Engineer: The target is a DUF4248 domain-containing protein from an unclassified Bacteroides, possibly just one domain of it. The site is mostly helical, and the binder is a nanobody, numbered sequentially along its chain.

Target: MHQTLTPRSYGVKELASIYFPNIAPASASIRLKRWIRTTPALLTALAETNYRLSSRILTPRQVEIICTEFGQP

Starting nanobody: QVQLQESGGGLVQSGGSLRLSCAASRNASRVKLDGWYRQAPGNQRELVASISFSGRTVYVDSVKGRFTISRDIAENTVYLQMNSLNPEDTAVYYCKGYSVEGGDLDHYWGKGTQVTVSS

The predicted pose of the binder on its target:
């Protein structure tokens, strides 16, 4: 069952573990970054908010953009 | 079975226009159509245009100002309006989508539609 996220900042590993709760946090982070990297218009939208694939922390707006694209976890 | 169906390709003279359409099959409503790619003979498939779920667009530099991606969410259809075509645009054009319902991001490709621009 998917959870609705509290609007706030999240670590990338933290958010990824919510999307993928049954794998290790490092593996979850790699998977979420791959989802972002393989979705070019999403990556462009995130980059306009100063997101980088090396980012470790996501602002509330960046979280919203990701969740709009992929749905609530 | 997810199937993406392209249409609108063909032969056109330089300077002309074509409009490509792509629809996902009705049982594939969970597939999000997000872009168009093309492949000319001897080249790798390249991004032409992409659109995010929220409507943000990105284009390869060579088509900016000439091509426009759009979509109809209700019909789960994506379009590529191609204006001011030149012979370098000749390629097979592929529709692309994705789904996350399988627990990972799965990519789906159409079979492609030929666009040929004569001089």
């Amino acid at each position: 069952m998917h959870q609705t996220l509290t609007p706030r900042s999240y670590g990338v590993k933290e958010l990824a573990s919510i999307y993928f709760p049954n794998i290790a946090p490092a593996s979850a982070s790699i998977r979420l970054k791959r989802w972002i990297r393989t979705t070019p218009a999403l990556l462009t939208a995130l980059a306009e908010t100063n997101y980088r694939l090396s980012s470790r922390i996501l602002t509330p707006r960046q979280v919203e953009i990701i969740c709009t694209e992929f749905g609530q976890p | 079975q997810v199937q993406l169906q392209e249409s609108g390709g063909g032969l056109v003279q330089s300077g002309g226009s074509l409009r490509l359409s792509c629809a996902a099959s009705r049982n594939a409503s969970r597939v999000k159509l997000d872009g168009w790619y093309r492949q000319a003979p001897g080249n790798q498939r390249e991004l032409v245009a992409s659109i995010s779920f929220s409507g943000r667009t990105v284009y390869v530099d060579s088509v900016k100002g000439r091509f426009t991606i759009s979509r109809d969410i209700a019909e789960n259809t994506v379009y590529l309006q191609m204006n001011s075509l030149n012979p370098e645009d000749t390629a097979v054009y592929y529709c692309k989508g994705y789904s996350v319902e399988g627990g990972d991001l799965d990519h789906y490709w159409g079979k492609g539609t030929q666009v040929t621009v004569s001089s």

Analyst: Every structure and outcome here is computed, not measured, and may be mistaken. Initially, the binder's CDR2 lies against target Pro40, Ala41, Ala45, Glu48, Thr68 and Glu69. CDR3 meets target Arg31, Arg34, Trp35, Thr38, Thr39, Glu69 and Phe70.

Engineer: In CDR3, Lys96 grazes target Thr38. Does Lys96Leu tighten or loosen the modelled complex?

Analyst: It loosens it greatly, leaving no reliable pose. So faint a contact doesn't explain that; perhaps the lysine supports the loop's shape.

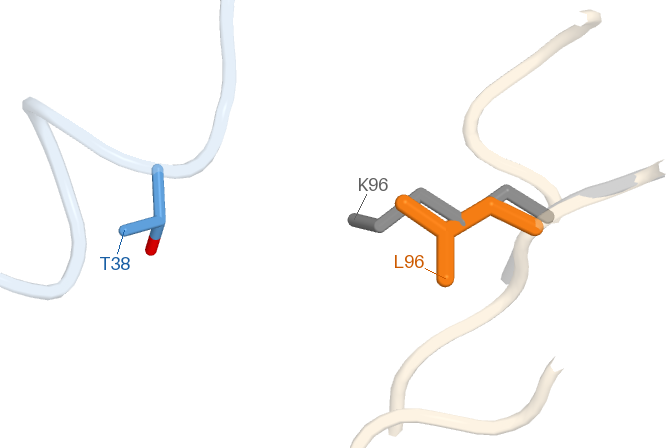
Lys96Leu overlaid on the earlier pose, with the old side chain gray, the new one orange and target Thr38 blue. The close-ups each come from a single predicted structure, whose polar contacts are dashed; only those that persist from model to model count as bonds in the text.

Engineer: Ser50 in CDR2 brushes target Pro40 and Ala41. Is Ser50Phe worse at binding than the start?

Analyst: Yes, it is predicted to be far worse. The model can't place it with confidence, possibly because the ring needs too much room.

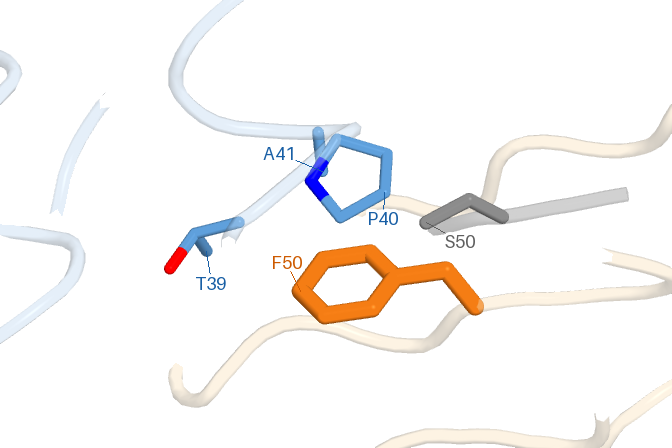
Ser50Phe beside target Thr39, Pro40 and Ala41.

Engineer: Is the binder improved by Ser50Glu at that same spot?

Analyst: It appears not; predicted binding collapses, again without a dependable pose. Both an aromatic and an acid fail, suggesting that size is the constraint.

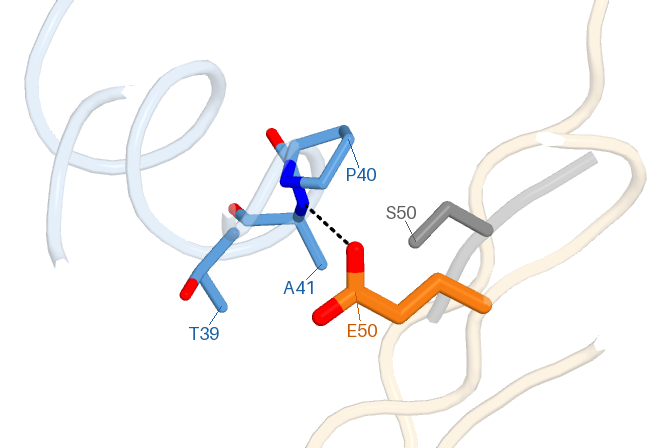
Ser50Glu beside target Thr39, Pro40 and Ala41.

Engineer: Asp34 in CDR1 just reaches target Thr39, while Leu105 in CDR3 rests on target Trp35 and Phe70. How does Asp34Arg with Leu105Asn change affinity?

Analyst: It is expected to fall sharply, and no trustworthy pose emerges. Either the charge reversal or a polar amide against aromatic rings could be responsible.

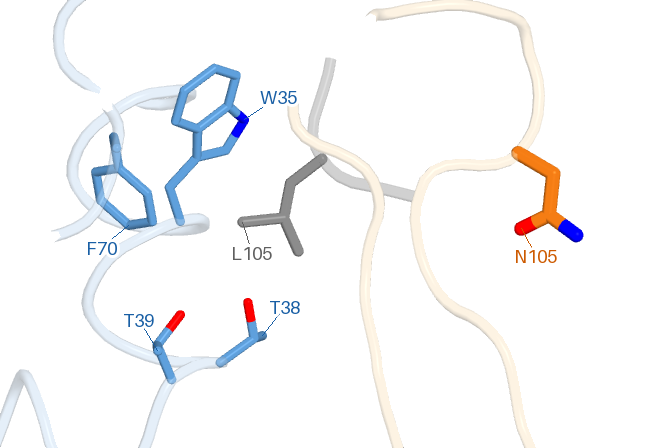
Leu105Asn overlaid on the earlier pose, near target Trp35 and Phe70.

Engineer: Asp104 in CDR3 forms salt bridges with target Arg31 and Arg34 and a hydrogen bond with Trp35. Does Asp104Trp tighten or loosen the complex?

Analyst: It loosens it severely in the model, and the placement becomes uncertain. A bulky indole may fit poorly where a small acid sat.

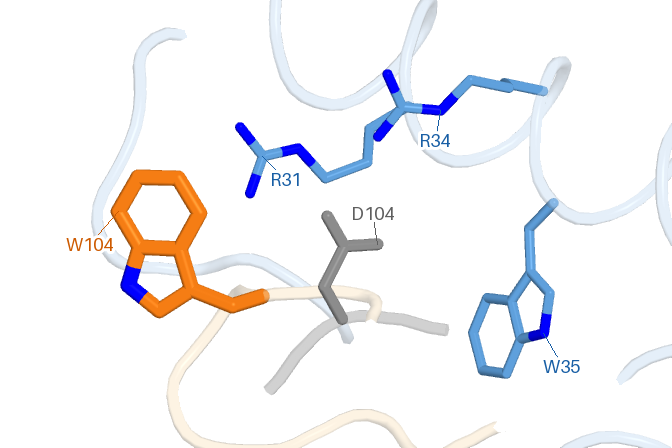
Asp104Trp with target Arg31, Arg34 and Trp35.

Engineer: Phe53 in CDR2 lies against target Thr68 and Glu69, its backbone hydrogen-bonded to the latter. Is Phe53Ser worse than the start?

Analyst: No, predicted binding is comparable, so the start remains the working design. Serine keeps those contacts and adds a hydrogen bond to Glu69, so the ring seems dispensable.

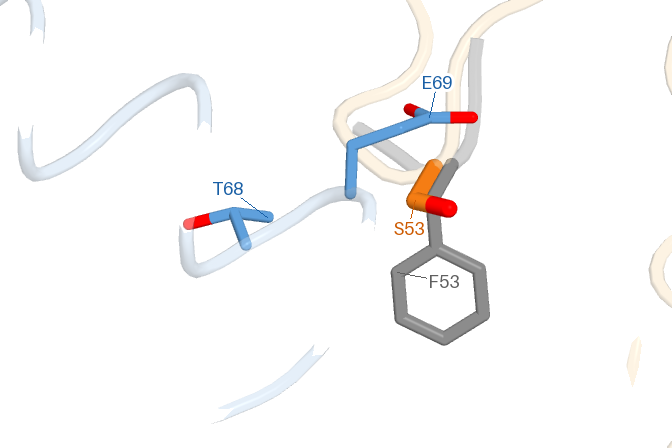
Phe53Ser against target Thr68 and Glu69.

Engineer: Its neighbour Ser54 skims the same two target residues. Is the binder improved by Phe53Arg with Ser54Asn?

Analyst: It appears so in the predictions, and both swaps enter the working design. Arg53 keeps the phenylalanine's contacts, Asn54 lightly meets target Ala45, Arg61, Ile65 and Thr68, and binder Asp104 loses its salt bridge to target Arg31. Positive charge near target Glu69 may help, but this pair can't separate the two effects.

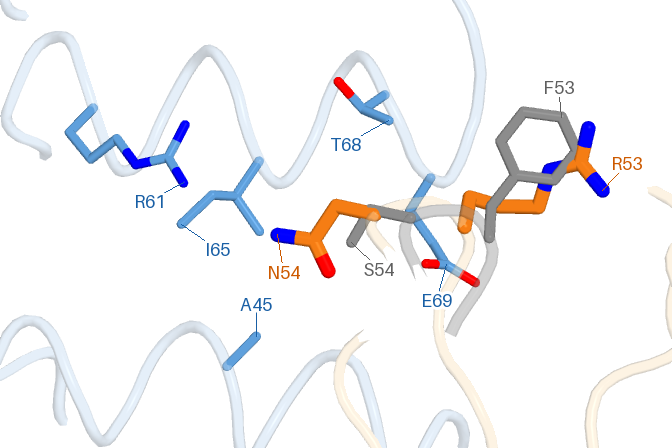
Phe53Arg and Ser54Asn with target Ala45, Arg61, Ile65, Thr68 and Glu69.

Engineer: Tyr98 in CDR3 sits against target Glu69 and Phe70, hydrogen-bonding to the glutamate's side chain and backbone. How does Tyr98Leu change affinity, paired with Asp34Gln at the fringe of target Thr39?

Analyst: Predicted affinity drops steeply, with no credible pose. Leucine can't make tyrosine's hydrogen bonds, a plausible cause, though Asp34Gln may contribute.

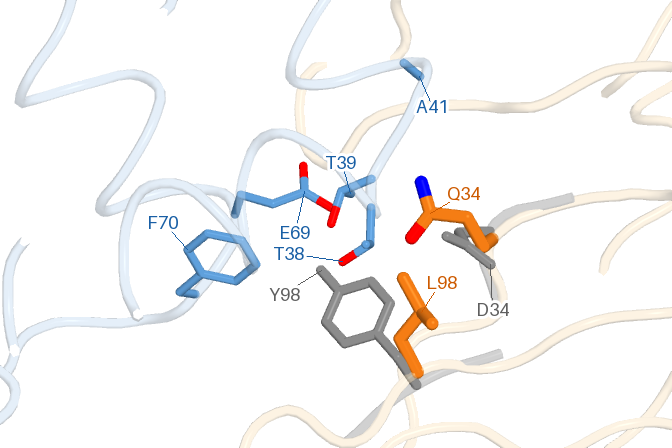
Tyr98Leu and Asp34Gln overlaid on the earlier pose, near target Thr39, Glu69 and Phe70.

Engineer: Binder Arg53 now leans on target Thr68 and Glu69. Does Arg53Leu tighten or loosen the modelled complex?

Analyst: It loosens it. Leucine makes the same contacts, while binder His107 gains packing against target Thr38 and binder Asp104 loses its packing against target Arg31. Arginine may suit the nearby glutamate better, even without a salt bridge.

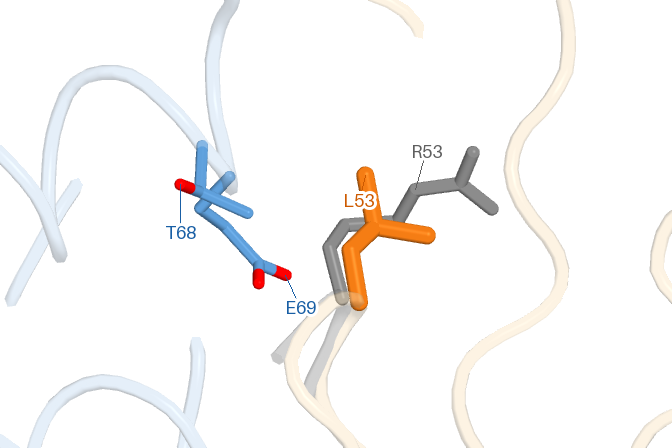
Arg53Leu against target Thr68 and Glu69.

Engineer: Returning to binder Tyr98 and its hydrogen bonds with target Glu69, is Tyr98Trp alone worse than the working design?

Analyst: Yes, far worse by prediction, and no convincing pose remains. An aromatic ring is apparently not enough; tyrosine's size and hydroxyl probably matter.

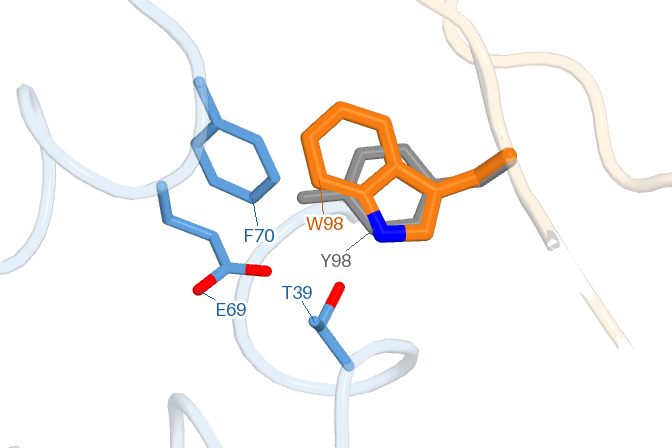
Tyr98Trp overlaid on the earlier pose, near target Thr39, Glu69 and Phe70.

Engineer: Ser52 in CDR2 nestles against target Ala41, and binder Leu105 against target Trp35. Do Ser52Asp and Leu105Asp together improve the binder?

Analyst: It appears not; computed binding worsens greatly, and the pose is unresolved. Each swap puts a charge against nonpolar surface, where shedding water is costly, so either could be at fault.

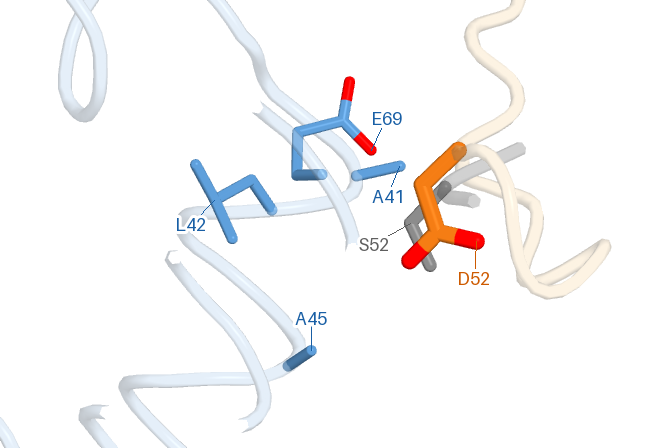
Ser52Asp among target Ala41, Leu42, Ala45 and Glu69.

Engineer: Gly103 in CDR3 has only glancing contact with target Phe20, Arg31 and Trp35. How does Gly103Gln change affinity?

Analyst: It probably raises it, according to the model, and joins the working design. Glutamine lies against Phe20, with a backbone hydrogen bond to Arg31. Binder Val58, Tyr98 and Val100 gain packing against target Thr44, Thr39 and Phe70, respectively. That broader fit seems to outweigh binder Asp104 losing its hold on target Arg31, Arg34 and Trp35.

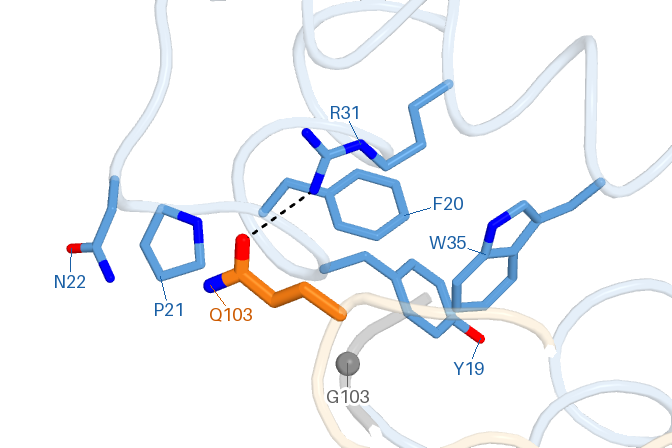
Gly103Gln with target Phe20, Arg31 and Trp35.

Engineer: Binder Asn54 only skirts target Ala45, Arg61, Ile65 and Thr68. Does Asn54Gln tighten or loosen the complex?

Analyst: Neither; modelled binding is about the same, so asparagine stays. Glutamine reaches Ile65 and Thr68 and hydrogen-bonds to the latter, but ordering a longer side chain may cancel the benefit.

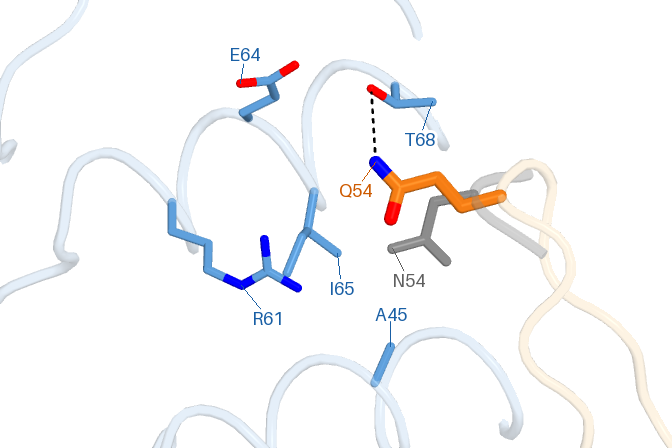
Asn54Gln near target Arg61, Ile65 and Thr68.

Engineer: Binder Ser52 still abuts target Ala41. Is Ser52Thr worse than the working design?

Analyst: Yes, predicted binding is much worse. Threonine keeps that contact, but its extra methyl may shift the interface. Binder Arg53, Arg56 and Val100 lose packing against target Thr68, Glu48 and Phe70, respectively, and Arg56 nears the like-charged target Arg61. New contacts from binder Lys96 and Asp104 apparently don't compensate.

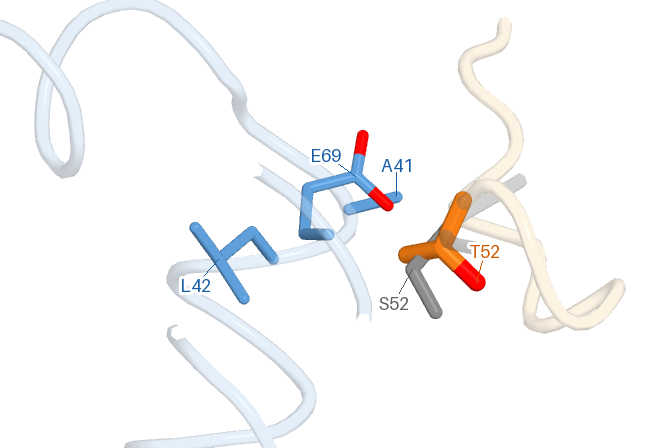
Ser52Thr beside target Ala41, Leu42 and Glu69.

Engineer: Binder Asp104 now hardly meets target Trp35, while binder Leu105 covers both that ring and target Phe70. How does Asp104Met with Leu105Ile change affinity?

Analyst: Expected affinity falls a long way. Methionine stays marginal, isoleucine keeps Trp35 but loses Phe70, and binder Tyr98 loses packing against target Thr39. Leucine's shape may span the two rings better, though neither swap is isolated.

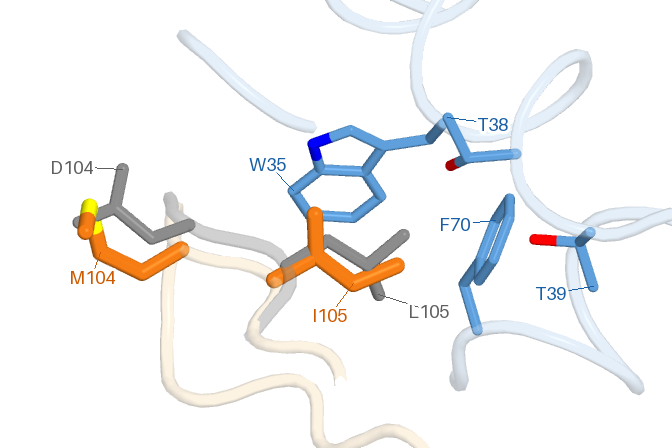
Leu105Ile and Asp104Met with target Trp35, Thr38, Thr39 and Phe70.

Engineer: Arg56 in CDR2 lies along target Ala45 and forms a salt bridge with Glu48. Does Arg56Thr tighten or loosen the modelled complex?

Analyst: It tightens it, and the swap is kept. Threonine settles against target Thr44 and Ala45, and binder His107 gains packing against target Thr38. Compact packing may be worth more here than a salt bridge made by a long, flexible side chain.

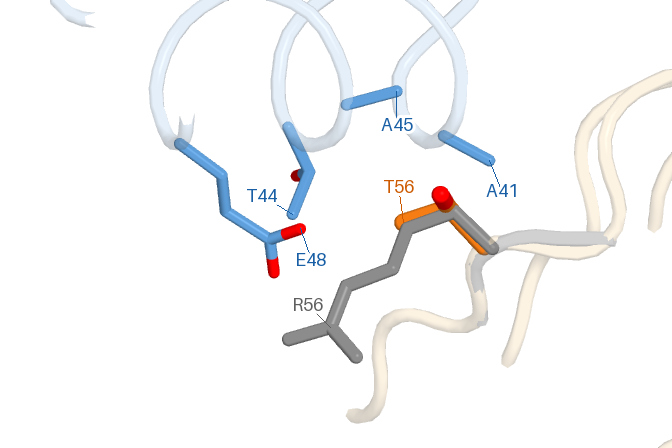
Arg56Thr with target Ala41, Thr44, Ala45 and Glu48.

Engineer: Which design comes out best overall?

Analyst: The one carrying Phe53Arg, Ser54Asn, Arg56Thr and Gly103Gln. It is predicted to bind far better than the start, with a confidently modelled interface.

Its sequence: QVQLQESGGGLVQSGGSLRLSCAASRNASRVKLDGWYRQAPGNQRELVASISRNGTTVYVDSVKGRFTISRDIAENTVYLQMNSLNPEDTAVYYCKGYSVEGQDLDHYWGKGTQVTVSS

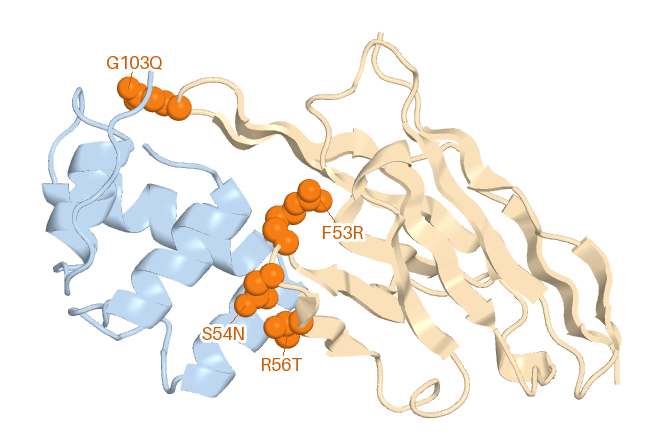
The whole final complex, with the target pale blue, the binder pale orange and the changed side chains as orange spheres.

Engineer: So what does this target want from a binder?

Analyst: The predictions favor hydrogen bonds around target Glu69, supplied by binder Tyr98, Lys32 and the backbone of position 53, where arginine beats leucine. They favor nonpolar cover for target Trp35 and Phe70, from binder Val100 and Leu105, and a glutamine at 103 reaching target Phe20. Along the target stretch from Pro40 to Ala45, they favor compact binder residues: serines at 50 and 52 and threonine at 56, alongside Leu47 and Val58.

On the binder, they argue against enlarging either serine, replacing Tyr98, or putting leucine at 96 or tryptophan at 104. Swaps at Asp34 and Leu105 also look risky, though that evidence comes only from paired changes.